# Fitting a minibinder to a DUF222 protein

An arginine, flanked in sequence by a phenylalanine and a lysine, marks this largely helical site on a DUF222 domain-containing protein from Mycolicibacterium fluoranthenivorans. Its partner here is a 64-residue minibinder. All structures are predictions, and every verdict on binding is computed from them, not measured.

Target: MGPPSETELAWAIVEHATTHLTFRKRSEICMHIGAGDARLAIEIVLKSYVAAQRVLPGYLAAGAHAWIACYSGNVDEPRIRRLIHDATSTPATSEEH

Starting binder: NLPPLNRENITLEDYKVPFTKEDIERFLEVFKDVPSEFGPPLTEEQEREIKKFLGDIIAAKRAA

The two are predicted to dock like this:
Amino acid sequence: MGPPSETELAWAIVEHATTHLTFRKRSEICMHIGAGDARLAIEIVLKSYVAAQRVLPGYLAAGAHAWIACYSGNVDEPRIRRLIHDATSTPATSEEH
Amino acid sequence: NLPPLNRENITLEDYKVPFTKEDIERFLEVFKDVPSEFGPPLTEEQEREIKKFLGDIIAAKRAA
Repeated sequence: MGPPSETELAWAIVEHATTHLTFRKRSEICMHIGAGDARLAIEIVLKSYVAAQRVLPGYLAAGAHAWIACYSGNVDEPRIRRLIHDATSTPATSEEH
Repeated sequence: NLPPLNRENITLEDYKVPFTKEDIERFLEVFKDVPSEFGPPLTEEQEREIKKFLGDIIAAKRAA
């Protein structure tokens, strides 16, 4: 139950996202992970869930929430936490507009 | 002690090389005309070209 490493989380999410990412986009995200910018990779792939109207599954959402807790006090934490929320919300729920 | 590179199935361990921002920028430029998000499925040739590009970089960085 401990938090996954940032890199482990990024890879786990991108593996699930293969159902809505092209191979080209997945390759790009993986290169960011390899370059040591797993946080950017996580942000990119989470945005892809929102754009594709897909929902991040619960086990990955739990991992993402545990991971972002490590960013307490970081100026970007609220933005990233919002992104996680948006990726875990169904489009119908989010669009009760 | 790394597993051999399988260019047909590049894994998470294979990406554990010192990619640079320049490597990523070159990738994006080379494949700028290949659908990146919500386009048609990639052709086998497009996938082959991407795998070759990635494999060449990974192999070169392993050798360095």

Each mutant is built from and compared with the reference, the best design so far. Substitutions are always in the binder, and the residues they contact are the target's.

## The helices and their neighboring loops

Problem: L28 in the first helix rests on target E28, loop residue P35 has a backbone hydrogen bond with T22, and E47 in the second helix lies against F23. What does L28M+P35A+E47H do?

Solution: It brings a large predicted loss, with no reliable pose. Three contacts are altered at once, so the cause cannot be singled out.

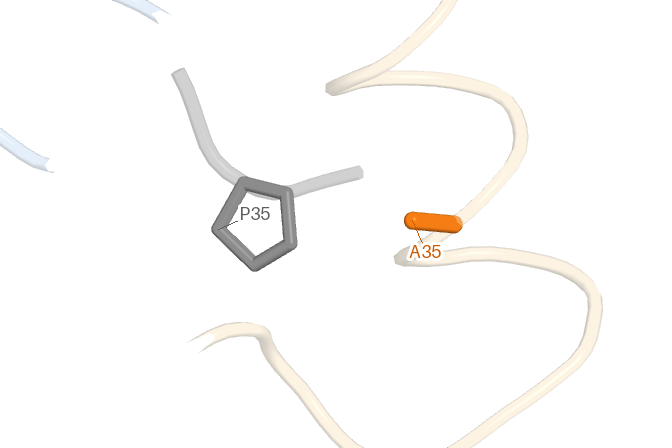
P35A on the reference pose, with old side chain gray and new orange; target residues, blue in these close-ups, are too distant to appear. These views use one predicted model apiece and draw its polar contacts as dashes; the discussion ignores those that don't recur across predictions.

Problem: Binder K32 grazes target R24, and L54 packs against M31. How does K32R+L54E fare?

Solution: The predicted loss is large, and the binder has no dependable placement. A carboxylate is probably a poor neighbor for the nonpolar methionine.

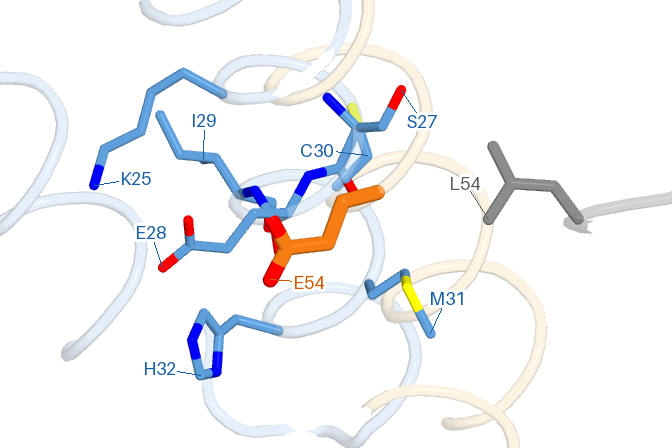
L54E on the reference pose, near target S27, E28, C30 and M31.

Problem: In the binder's middle loop, V34 lies on target R24, while E37 brushes H20, T22 and K25. What follows from V34L+E37M?

Solution: The prediction hardly moves. L34 keeps the arginine contact and M37 reaches target L21 and S48, but the added packing brings no evident benefit.

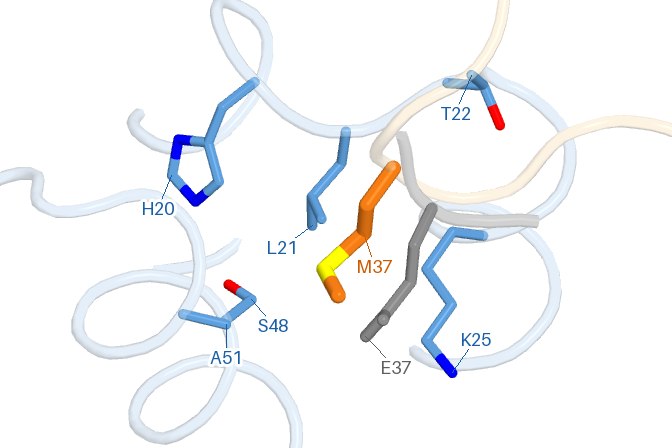
E37M with target H20, L21, T22, K25, S48 and A51.

Problem: Loop residue V17 skims target G34, and E47 meets F23. What about V17S+E47I?

Solution: A large predicted loss results, without a trustworthy pose. Isoleucine would seem to suit an aromatic neighbor, and the contacts offer no explanation.

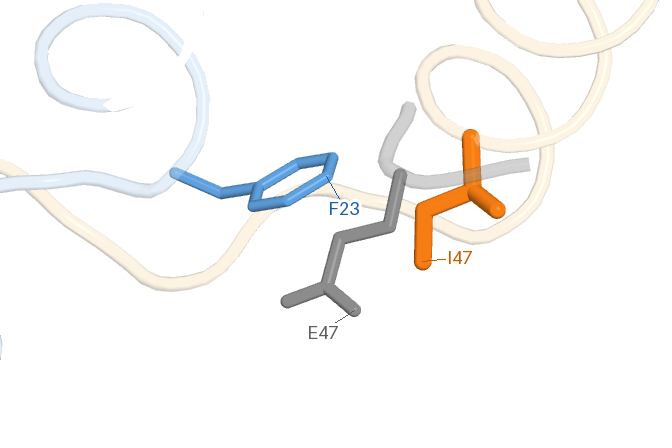
E47I on the reference pose, beside target F23.

Problem: Binder D23 grazes target M31, L28 meets E28, and loop residue L42 spans T22, F23 and R24. How does D23R+L28A+L42F compare?

Solution: No convincing pose emerges, and the predicted loss is large. Phenylalanine may crowd the site, though the charge reversal or the shorter side chain at 28 could also matter.

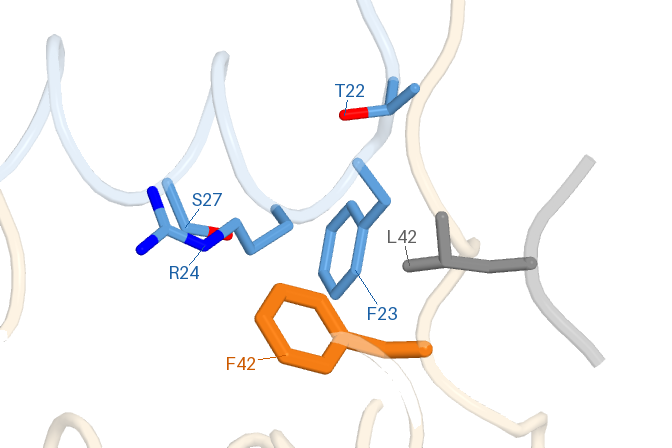
L42F on the reference pose, with target T22, F23, R24 and S27.

## The opening loop and the helix faces

Problem: Binder F19 covers target M31, G34 and A35, while I50 in the second helix packs on F23 and R24. What does F19L+I50E yield?

Solution: It yields a large predicted loss. L19 keeps the same partners and E50 forms a salt bridge with target R24, but binder V34 and L42 lose that arginine. The new charge may disturb the packing around it.

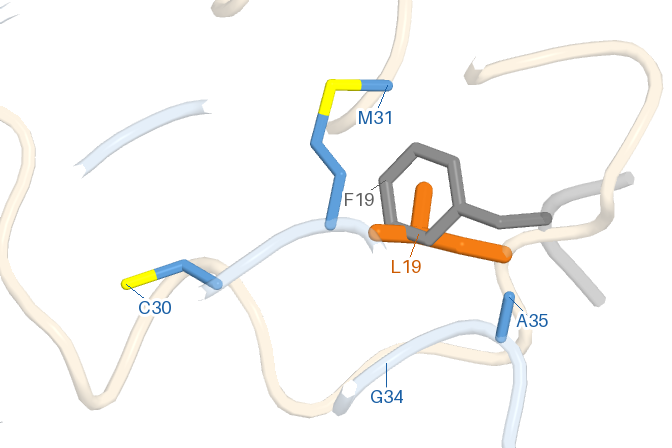
F19L with target C30, M31, G34 and A35.

Problem: In the opening loop, T11 has no lasting contact and L12 leans on target W11. What happens with T11D+L12I?

Solution: The prediction is essentially unchanged. D11 stays clear of the target and I12 still meets the tryptophan, so either nonpolar isomer seems to serve.

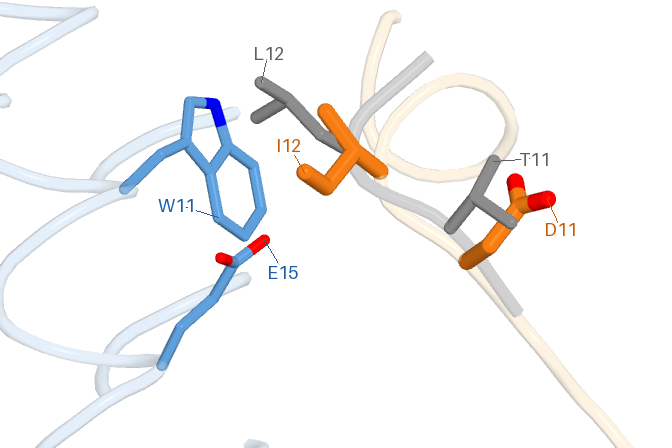
T11D+L12I near target W11 and E15.

Problem: Binder L28 rests on target E28, and K32 grazes R24. Where does L28I+K32R land?

Solution: It comes out about level. I28 keeps the glutamate contact and adds a backbone hydrogen bond with target R24, which R32 still only brushes. Since K32R is tolerated here, L54E is the likelier cause of the earlier loss.

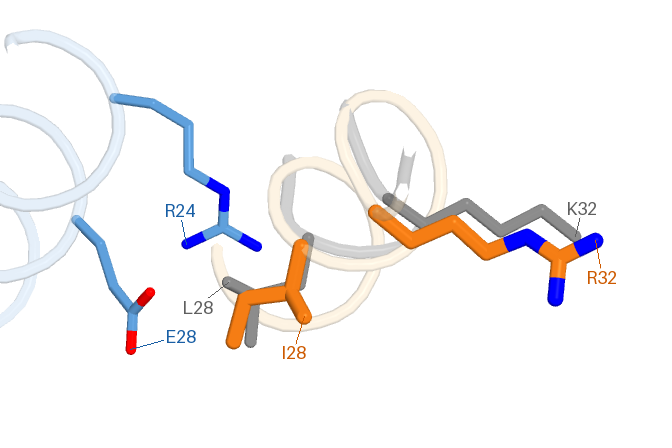
L28I+K32R with target R24 and E28.

Problem: Loop residue Y15 packs against target W11, C30 and M31, and L28 against E28. What comes of Y15M+L28R?

Solution: A predicted gain makes this mutant the reference. R28 forms a salt bridge with target E28, and M15 settles on S27 and C30. Binder K16 now meets W11, and F19 makes a backbone-to-backbone hydrogen bond with G34. Charge pairing and a slimmer side chain at 15 may both help.

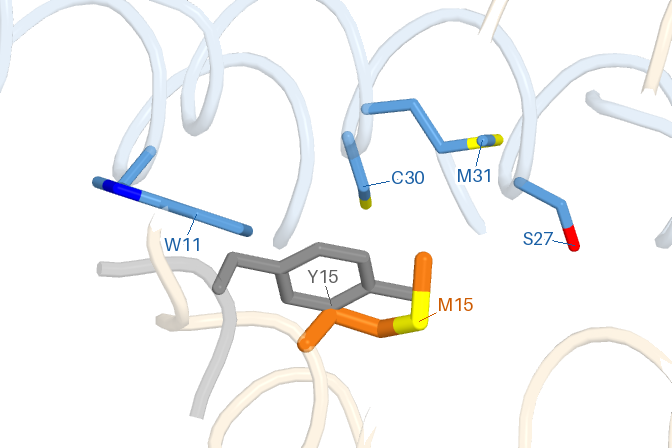
Y15M with target W11, S27, C30 and M31.

Problem: On the first helix, F27 spans target R24, S27, E28 and M31, and F31 has a backbone hydrogen bond with R24. What is the effect of F27K+F31W?

Solution: The effect is a predicted loss. K27 retains only target M31, W31 makes no lasting contact, and the R28 salt bridge disappears. The two phenylalanines probably help seat this helix.

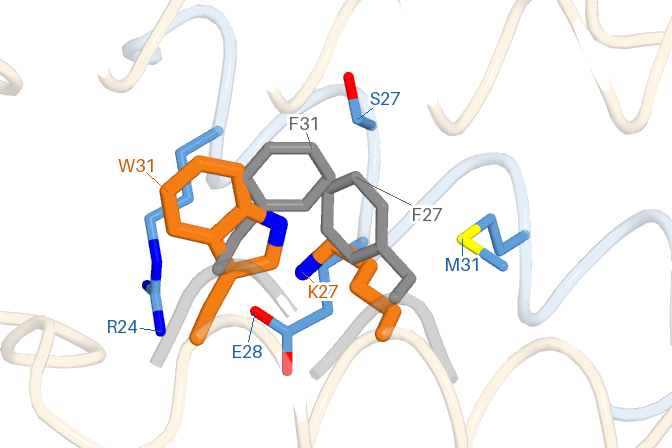
F27K+F31W with target R24, S27, E28 and M31.

## The loops and the surrounding contacts

Problem: Binder S36 packs on target R24 and has a backbone hydrogen bond with T22, while F38 and P40 make no lasting contact in this reference. How does S36D+F38G+P40T perform?

Solution: It gives a predicted gain and is carried forward. D36 lies against target R24 and K25 and forms a salt bridge with the lysine, while G38 and T40 only skim the surface. An acid plausibly suits this basic patch despite target E28 nearby, though altered loop flexibility could contribute.

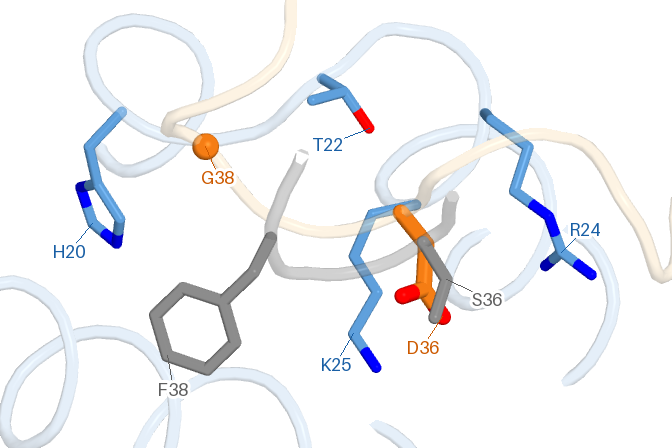
S36D+F38G with target H20, T22, R24 and K25.

Problem: Binder L12 now touches target V14, E15 and R26, first-helix I24 sits on M31 and H32, and G38 brushes H20 and T22. What does L12S+I24W+G38Y bring?

Solution: This mutant shows a predicted loss. S12 trades its packing for a hydrogen bond with target E15, W24 extends to E28, and Y38 reaches A51 and A52. Binder F27 and R28 stop packing on E28, perhaps displaced by the tryptophan.

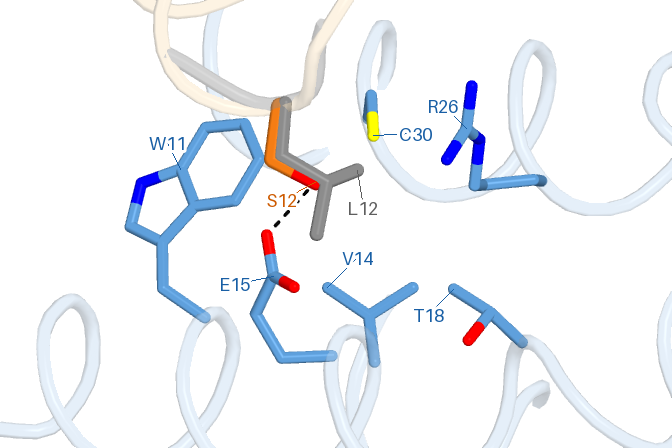
L12S with target W11, V14, E15, T18, R26 and C30.

Problem: Binder M15 lies on target S27 and C30, and I50 on F23 and R24. How does M15W+I50D turn out?

Solution: The predicted loss is large. W15 adds target W11 and M31, and D50 forms a salt bridge with R24, yet binder I10 loses its backbone hydrogen bond with R26. An acid at 50 again accompanies a loss, although the bulky tryptophan may share responsibility.

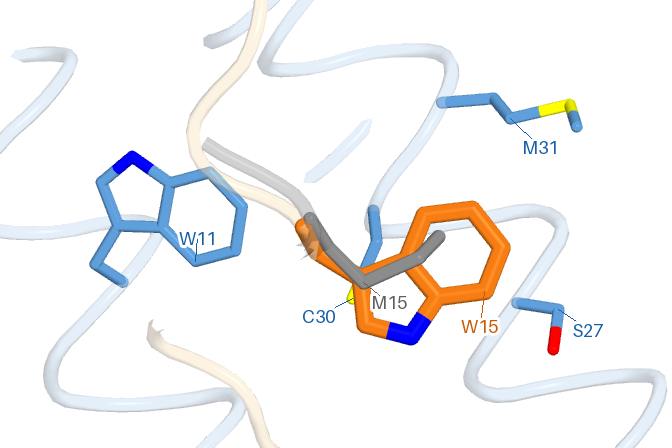
M15W with target W11, S27, C30 and M31.

## Around target F23

Problem: Loop residue E37 grazes target T22, and K51 in the second helix packs on F23. What follows from E37K+K51P?

Solution: A large predicted loss follows. P51 leaves the ring, K37 still only brushes T22, and binder D36 stops packing on K25. Proline probably distorts the helix, and the added lysine may be unwelcome near the basic patch.

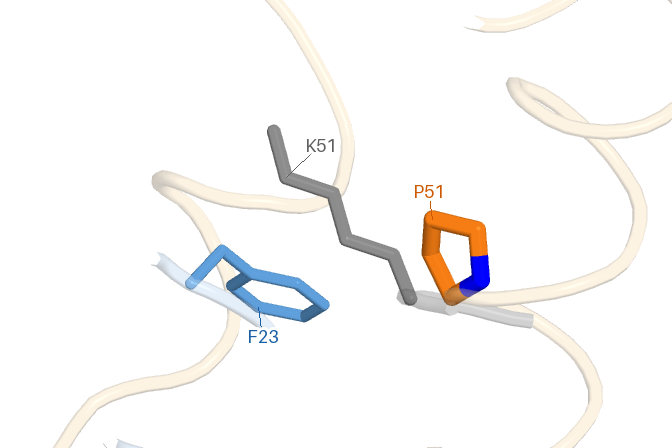
K51P beside target F23.

Problem: Binder I10 has a backbone hydrogen bond with target R26, L12 touches V14, E15 and R26, and I50 meets F23 and R24. What about I10L+L12H+I50L?

Solution: Together they cause a large predicted loss. L10 gives up the hydrogen bond, H12 shifts to target W11 and E15, and L50 keeps its partners. Loosening the opening loop from R26 is one explanation, though isoleucine's shape at 50 may also matter.

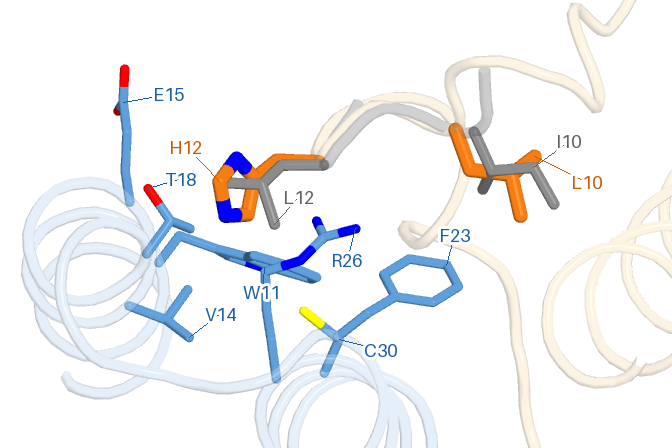
I10L+L12H with target W11, V14, E15, T18, F23, R26 and C30.

Problem: Binder E47 and K51, a helical turn apart, both touch target F23. What does E47V+K51Q do?

Solution: The pair earns a predicted gain and becomes the reference. V47 and Q51 keep the same partner, so the contacts do not explain it. Uncharged neighbors may suit the ring, but the earlier loss with V17S+E47I cautions against a general rule.

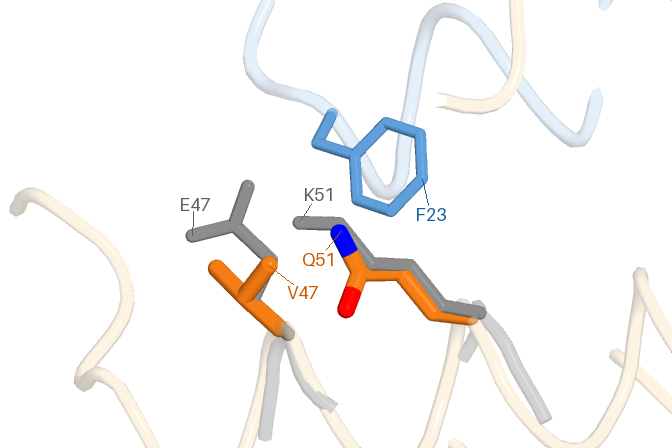
E47V+K51Q beside target F23.

Problem: Binder I10 makes its backbone hydrogen bond with target R26, and D23 grazes M31. How does I10Y+D23V fare?

Solution: It suffers a large predicted loss. Y10 only brushes target F23 and R26, V23 remains peripheral, and the salt bridge between binder D36 and target K25 disappears. Both replacements of I10 lose the hydrogen bond, suggesting that isoleucine helps position the backbone.

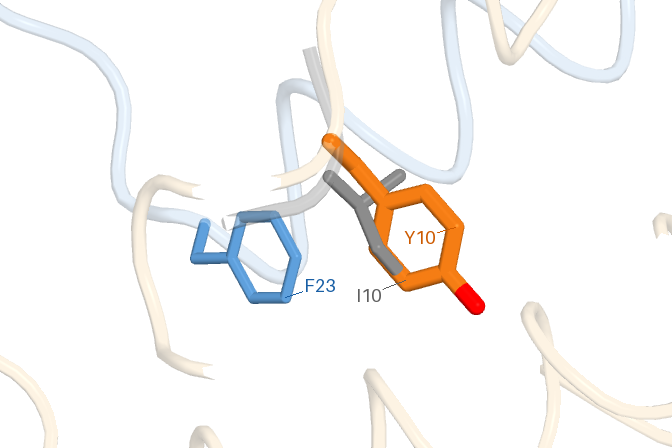
I10Y beside target F23.

## The whole interface

The best design carries Y15M+L28R+S36D+F38G+P40T+E47V+K51Q, a large predicted gain over the start, with a confidently modelled interface.

Final binder: NLPPLNRENITLEDMKVPFTKEDIERFREVFKDVPDEGGTPLTEEQVREIQKFLGDIIAAKRAA

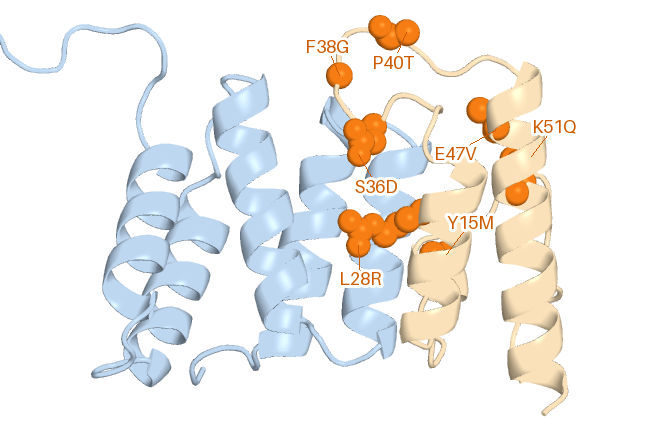
The final complex, target pale blue and binder pale orange, with substituted side chains as orange spheres.

Because substitutions come in groups, the preferences at single positions are inferences. The predictions favor nonpolar packing around target R24, from binder F27, V34, L42 and I50, with F31 supplying a backbone hydrogen bond. They favor two charged partners alongside: binder R28 for target E28, and binder D36, which finally bridges both R24 and K25.

Target F23 is best served in these models by uncharged V47, I50, Q51 and L54, and target M31 by binder F19, I24 and F27. The opening loop does best with I10 at target R26, an aliphatic residue at 12 near W11, and methionine at 15 against S27 and C30.

The predictions argue against acids at binder 50 or 54, proline at 51, lysine at 27, polar residues at 12 and replacing I10. Tryptophans at 15, 24 and 31 also appear only in predicted losses, so neither extra contacts nor a new salt bridge is enough to expect tighter binding.